# Edits to a minibinder against a bacteriophage CI repressor domain protein

The target is a bacteriophage CI repressor helix-turn-helix domain-containing protein from Alcaligenaceae.

Target sequence: MMDADGGQKQRIQQKEDELRDRVIYLAMDLAPAGRGIYRYLEERTGIPAARWQNVMLKRQLPTLAMLIALLDYRRPYAEWLLTGDDLGQGRSPSNERWESFLKHREWVQGNKAAGKED

Starting binder sequence: MMSEEEIEKKLKDIEEWLKLLKHMIDEIEEEIIEAMIELIEAIKEKDIEKIRKVLKRLEKLFNYYGELIEEYIESEKEAEKLQ

Modelled complex:
Amino acid sequence: MMDADGGQKQRIQQKEDELRDRVIYLAMDLAPAGRGIYRYLEERTGIPAARWQNVMLKRQLPTLAMLIALLDYRRPYAEWLLTGDDLGQGRSPSNERWESFLKHREWVQGNKAAGKED
Amino acid sequence: MMSEEEIEKKLKDIEEWLKLLKHMIDEIEEEIIEAMIELIEAIKEKDIEKIRKVLKRLEKLFNYYGELIEEYIESEKEAEKLQ
């Protein structure tokens, strides 16, 4: 329980969750407002809408195909997407926008969790 | 005082944020619709505990929806001020 394997597995899972949030952000940034986001992502990338939906609802982790697709259209975000840090040269959301986005994801998940607590 | 290039960059930046806000607003609107459907079903089943639970969820959704709408309006005004 306190062994190094347990701590490293938890750290890796956290980084995977953080990567997923960054993928969700870029997917929303790629899609135009006012259209069905999953249908647009499938039309643009060839990746089935259901897979995008599963990632957006946090039912699965992002696939390599999704990373490749997003970077084909959002290349300046590459360092931030993969590491969480744009290293001062790339592009990333501002701190204010990233915080608003994370609050939004928590609301969507927290609202569903509250509805299922019983 | 900003140059024309700085103004154009800031406007583009705000427009991109408005797009993300619109996605967020759309997502919450879908949650509200789903919750309203759940409420109708709970009323038909006469499930008082589920009715109470869904109404509490709707209250939280509308409060957050209002916050998103306010941020969207503020961002629009910021963009209008630059034009």

All structures and outcomes described here are computed predictions, and none has been confirmed by experiment.

## Leu20Val

Leu20Val, in the binder's first helix, is predicted to strengthen binding. Leucine lies against target Tyr25, Met28 and Asp29; valine keeps these neighbors and adds Phe101. Nearby, binder Glu16 gains a hydrogen bond to target Tyr25, and binder Asp13 switches its salt bridge from target Arg97 to Arg91. The shorter side chain may let the helix settle better into this largely hydrophobic patch. The candidate becomes the running best.

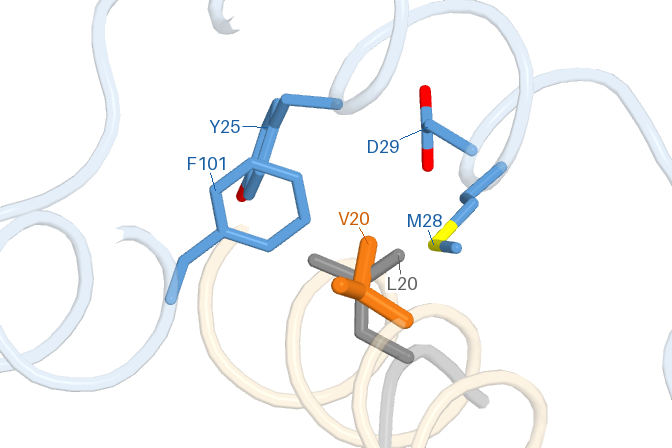
Leu20Val with target Tyr25, Met28, Asp29 and Phe101, showing the old side chain in gray, the new one in orange and target residues in blue. Only one of the repeated predictions is pictured each time, with dashes for its possible hydrogen bonds; some don't hold up in repeat predictions, and the text doesn't count them.

## Lys12His, Trp17Glu and Leu68Tyr

With Lys12His, Trp17Glu and Leu68Tyr together, predicted affinity falls. Binder Trp17 rests against target Tyr25, Arg97, Ser100 and Phe101. Glutamate forms a salt bridge with Arg97 and a hydrogen bond to Ser94 but gives up the aromatic contacts, a plausible cause of the decline. Binder His12 replaces a like-charge approach to target Arg91 with a hydrogen bond. In the second helix, Tyr68 hydrogen-bonds to target His104, while binder Tyr64 loses its hold on that residue. The edits are not kept.

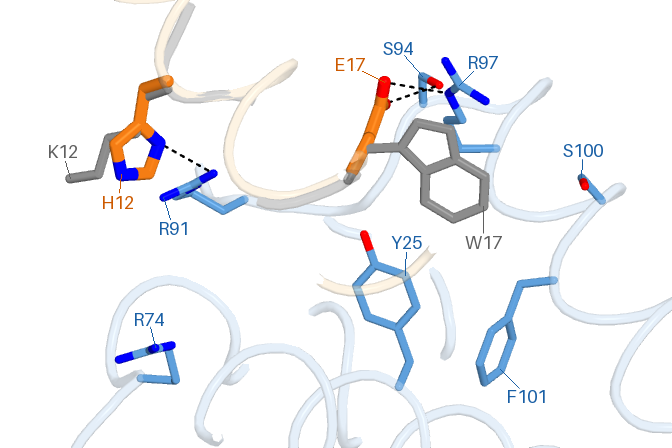
Trp17Glu and Lys12His with target Tyr25, Arg91, Ser94, Arg97, Ser100 and Phe101.

## Glu31Asn and Glu78Ala

Glu31Asn with Glu78Ala leaves predicted affinity about the same. Binder Glu31 gives up its salt bridge to target Lys112, and binder Glu78 its bridge to target Arg97, which pairs with binder Asp13 instead. Neither original bridge appears essential, perhaps because exposed charges are nearly as well satisfied by water. The running best is unchanged.

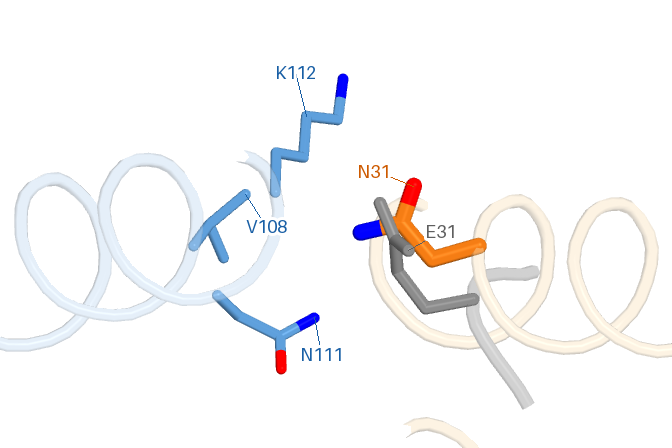
Glu31Asn with target Val108, Asn111 and Lys112.

## Glu16Leu, Val20Tyr and Met24Ser

The candidate carrying Glu16Leu, Val20Tyr and Met24Ser is expected to be a much weaker binder. Leucine at binder position 16 cannot make glutamate's hydrogen bonds to target Tyr25 and Tyr77 or its salt bridge to Arg91. Binder Tyr20 reaches target His104 and Arg105, while Ser24 loses methionine's contacts with Phe101 and His104. Binder Glu27 and Ile28 also disengage from His104. Crowding at position 20 and a gap at 24 may both contribute, but the effects cannot be separated. All three edits are dropped.

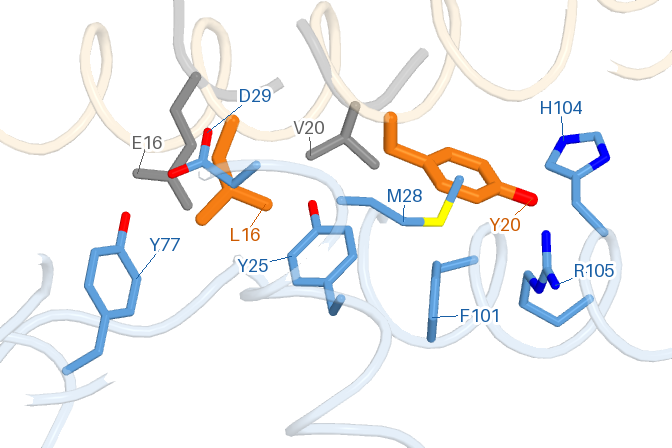
Val20Tyr and Glu16Leu with target Tyr25, Met28, Asp29, Tyr77, Phe101, His104 and Arg105.

## Glu31Asp

Glu31Asp is neither favored nor disfavored by the calculation. The shorter acid still forms the salt bridge with target Lys112, so the chemistry at this binder position hardly changes. The running best retains glutamate.

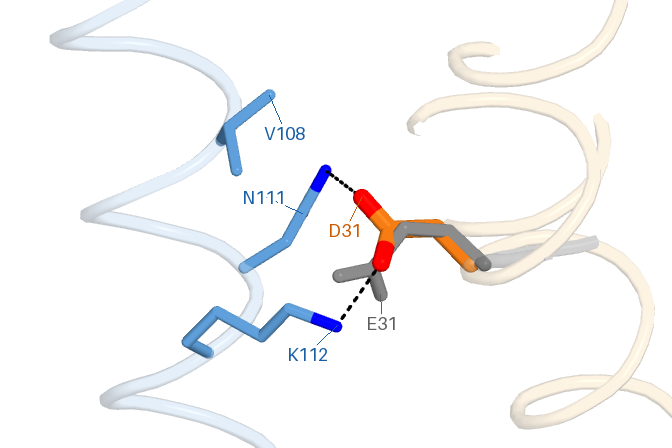
Glu31Asp with target Val108, Asn111 and Lys112.

## Glu31Phe

Predicted affinity rises with Glu31Phe. The binder gives up the salt bridge to target Lys112 and instead lays a ring against target Val108 and Asn111. Since asparagine and aspartate brought no gain here, this site seems to reward covering the target helix with a large nonpolar group more than pairing charges. Phe31 is carried forward.

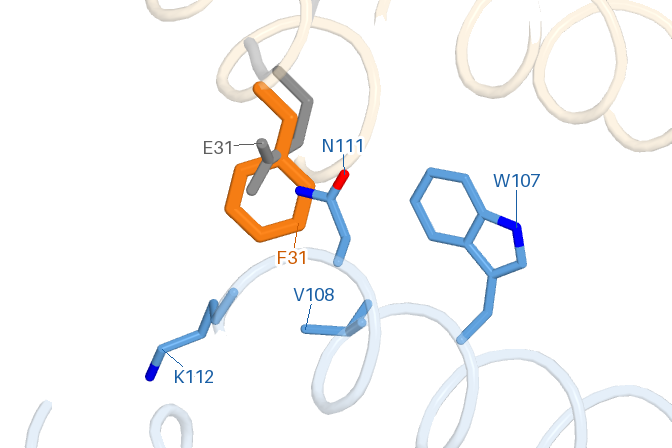
Glu31Phe with target Trp107, Val108, Asn111 and Lys112.

## Glu16Asn and Met24His

Together, Glu16Asn and Met24His are predicted to weaken binding. Binder Asn16 only grazes the target, losing the hydrogen bond to Tyr77 and the salt bridge to Arg91. Binder His24 keeps methionine's neighbors, adds target Met28 and hydrogen-bonds to target Arg105. Because position 24 gains contacts, the loss at 16 is the likelier explanation, although neither edit is tested alone. The candidate is set aside.

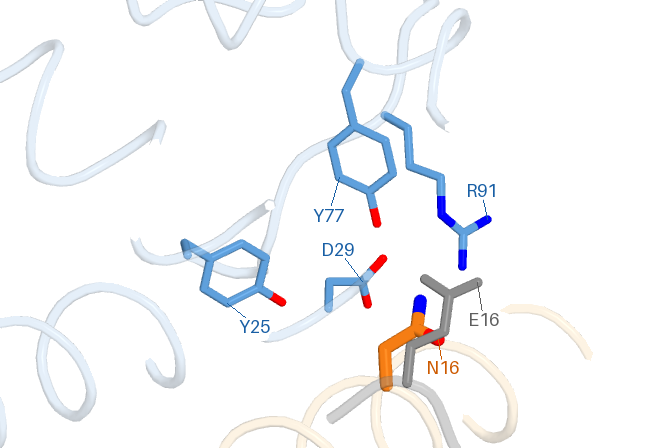
Glu16Asn with target Tyr25, Asp29, Tyr77 and Arg91.

## Lys60Phe

Lys60Phe, in the binder's second helix, is disfavored by the calculation. Lysine makes only slight contact with target Trp107, whereas phenylalanine sits against it. A salt bridge between binder Glu67 and target Lys103 disappears, but the contacts do not clearly explain the result. An added aromatic contact is evidently no guarantee of improvement, and Lys60 stays.

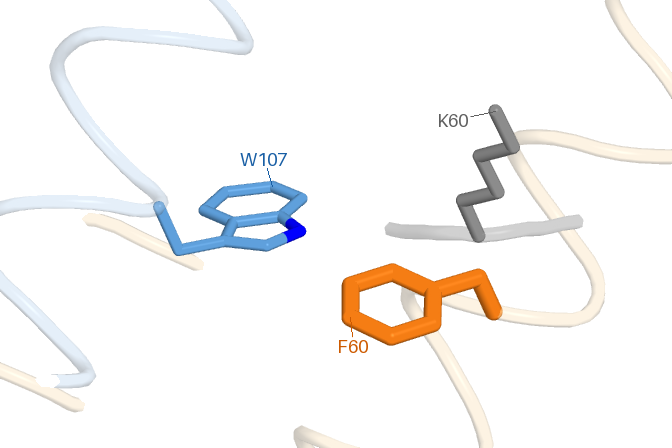
Lys60Phe with target Trp107.

## Glu38Arg and Leu61Arg

Predicted affinity is higher with Glu38Arg and Leu61Arg. Binder Glu38 has no stable partner, while arginine hydrogen-bonds to the backbone of target Gly115 and reaches Asp118. Binder Arg61 preserves leucine's contact with target Trp107 and adds a hydrogen bond to Asn111, consistent with a long nonpolar stem ending in a polar tip. Binder Phe31 now meets Trp107 too, and binder Arg57 pairs with Asp118. Extra positive charge may suit the target's acidic end, though neither edit can be credited separately. Both enter the running best.

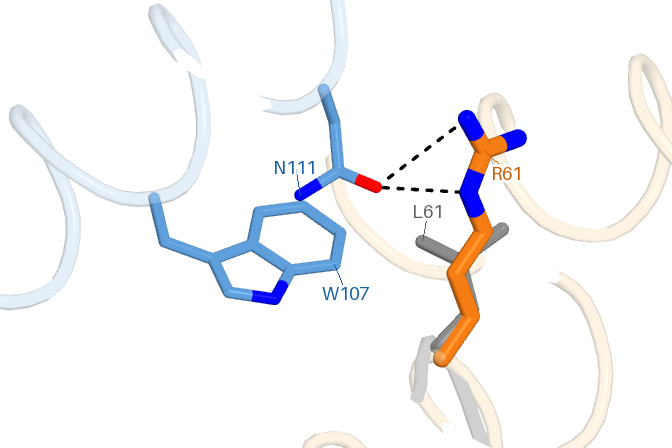
Leu61Arg with target Trp107 and Asn111.

## Glu29Asp

Glu29Asp has no appreciable effect on predicted affinity. Neither acid at this first-helix position makes a lasting contact with the target, and a new hydrogen bond from the backbone of binder Met24 to target His104 brings no evident benefit. The edit is not adopted.

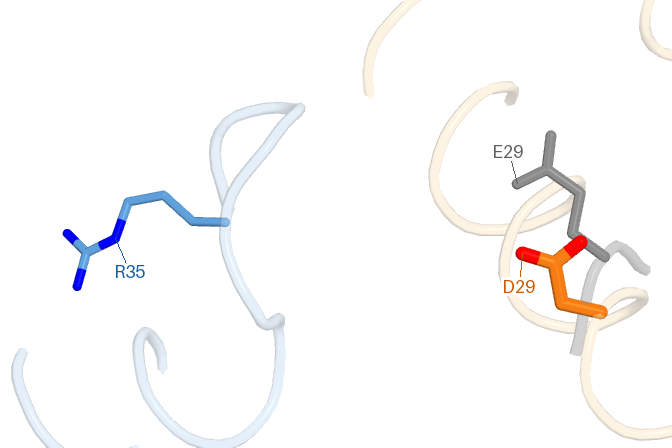
Glu29Asp with target Arg35.

## His23Lys

His23Lys is expected to give a weaker binder. Binder His23 nestles against target Met28, Ala31 and Ile37 and hydrogen-bonds to the backbone of Met28, Ala31 and Pro32. Lysine keeps most of this but loses the bond to Met28. A compact, rigid ring may fit the turn at the end of this target helix better than a flexible, charged chain. Histidine is retained.

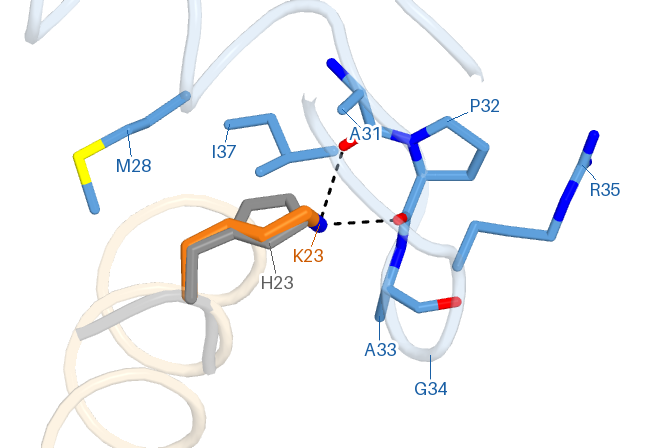
His23Lys with target Met28, Ala31, Pro32 and Ile37.

## Glu16Asp and Glu34Lys

With Glu16Asp and Glu34Lys, predicted affinity holds roughly steady. Binder Asp16 loses the hydrogen bond to target Tyr77 but keeps the salt bridge to Arg91 and adds one to Arg74, suggesting that charge matters more here than length. Binder position 34 goes from brushing target Gly115 to having no stable contact. Binder His23 also loses its bond to target Met28, so that bond alone may not explain the preference for histidine. Neither edit is kept.

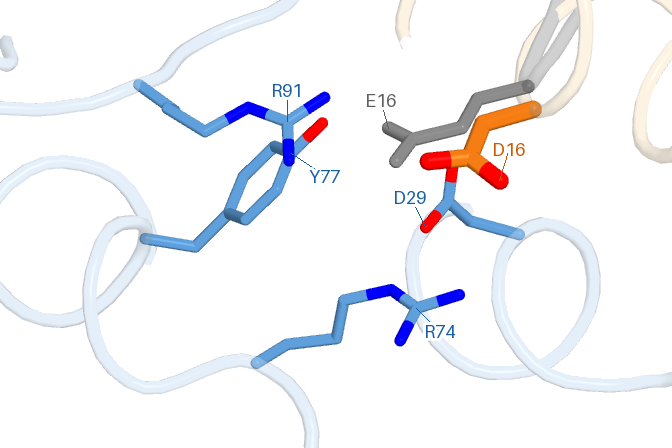
Glu16Asp with target Asp29, Arg74, Tyr77 and Arg91.

## Lys22Ala, Ile28Val and Ser75Asn

The combination of Lys22Ala, Ile28Val and Ser75Asn is favored by the calculation. Binder Ala22 largely withdraws from target Ala33, and binder Val28 keeps its contact with target Trp107 while leaving His104. In the second helix, Asn75 hydrogen-bonds to target Arg97, where serine had no regular partner. Elsewhere, binder Lys19 gains a hydrogen bond to target Tyr73, and binder Lys53 a salt bridge to target Asp118. These polar gains may outweigh the lost packing, but no edit is isolated. All three are carried forward.

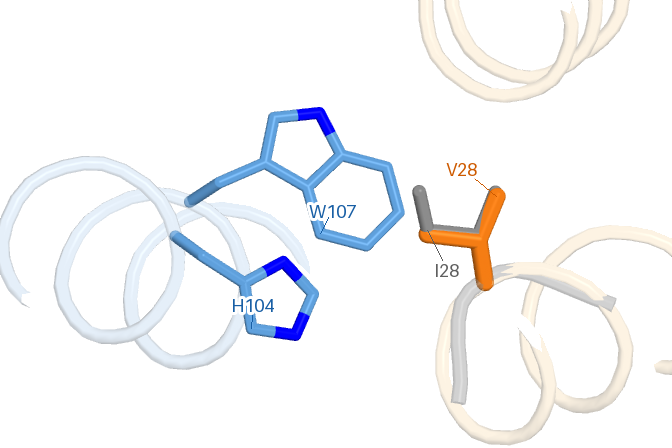
Ile28Val with target His104 and Trp107.

## Glu4Lys, Val20Ile and Met36Glu

Glu4Lys, Val20Ile and Met36Glu together make little difference to predicted affinity. Binder positions 4 and 36 stay clear of the target. Binder Ile20 meets the same target residues as valine, namely Tyr25, Met28, Asp29 and Phe101, so the site appears to accept either beta-branched side chain. The running best stands.

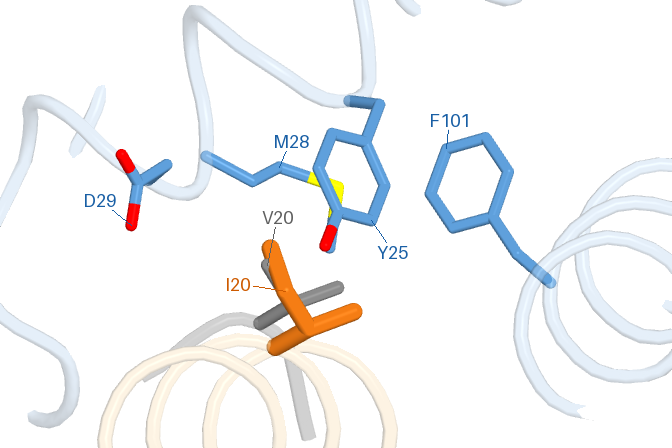
Val20Ile with target Tyr25, Met28, Asp29 and Phe101.

## Glu16Ile, Glu27Met and Arg38Lys

Predicted affinity is lower with Glu16Ile, Glu27Met and Arg38Lys. Binder Ile16 remains against target Tyr25, Asp29 and Tyr77 but forfeits glutamate's hydrogen bonds and the salt bridge to Arg91. Binder Met27 likewise loses a hydrogen bond to target His104 and a salt bridge to Arg105. Binder Lys38 contacts target Asp118, which Arg38 by now only skims. Removing the acids from their basic partners is the probable cost, and the edits are discarded.

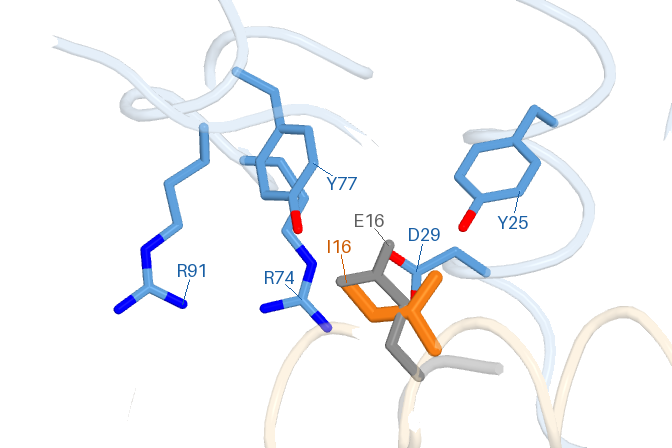
Glu16Ile with target Tyr25, Asp29, Arg74, Tyr77 and Arg91.

## Tyr64Pro

Tyr64Pro is predicted to weaken binding greatly. Binder Tyr64 hydrogen-bonds to target His104 and lies against Trp107. With proline, the complex cannot be modelled reliably, so new contacts cannot be assigned. Proline removes both the ring and its hydroxyl and probably distorts the second helix, since it lacks a backbone amide hydrogen. Tyr64 is kept.

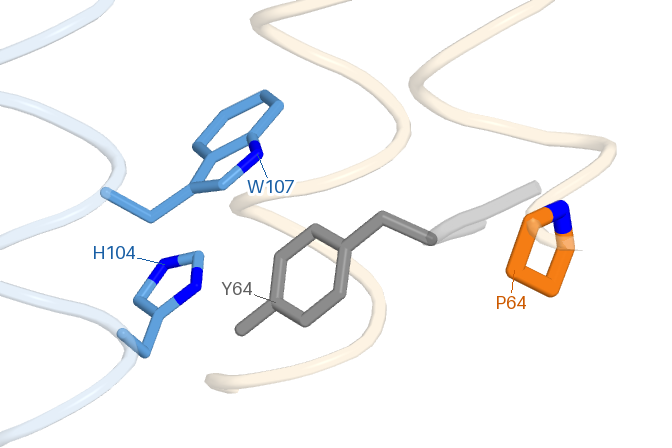
Tyr64Pro, laid onto the earlier design's pose, with target His104 and Trp107.

## The final design

The best design overall carries Leu20Val, Lys22Ala, Ile28Val, Glu31Phe, Glu38Arg, Leu61Arg and Ser75Asn. Its interface is modelled with confidence, and its predicted affinity is far higher than that of the starting binder.

Final binder sequence: MMSEEEIEKKLKDIEEWLKVLAHMIDEVEEFIIEAMIRLIEAIKEKDIEKIRKVLKRLEKRFNYYGELIEEYIENEKEAEKLQ

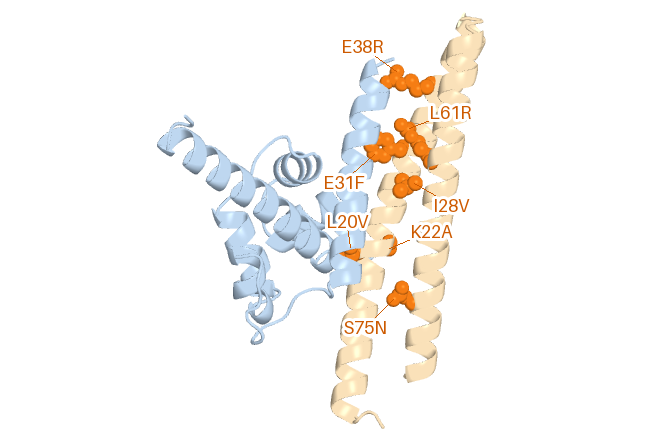
The final complex, with the target in pale blue, the binder in pale orange and side chains that differ from the start as orange spheres.

## What the predictions favor against this target

The binder's first helix carries most of the interface. The predictions favor valine or isoleucine at binder position 20, beside Trp17, against the patch around target Tyr25 and Phe101. They favor histidine over lysine at 23, next to the target backbone around Ala31, and phenylalanine at 31 over target Trp107, Val108 and Asn111. The better candidates also keep an acid at binder position 16 facing target Arg91, and Glu27 facing target His104 and Arg105.

From the second helix, Tyr64 engages target His104 and Trp107. Binder Arg61 toward target Asn111 and binder Asn75 toward target Arg97 belong to favored combinations, in which binder Lys53 and Arg57 come to pair with target Asp118.

The edits to avoid, by these predictions, are proline at binder position 64, phenylalanine at 60 and lysine at 23. With less certainty, because they appear only alongside other edits, so are uncharged residues at 16, glutamate at 17, tyrosine at 20, serine at 24 and methionine at 27.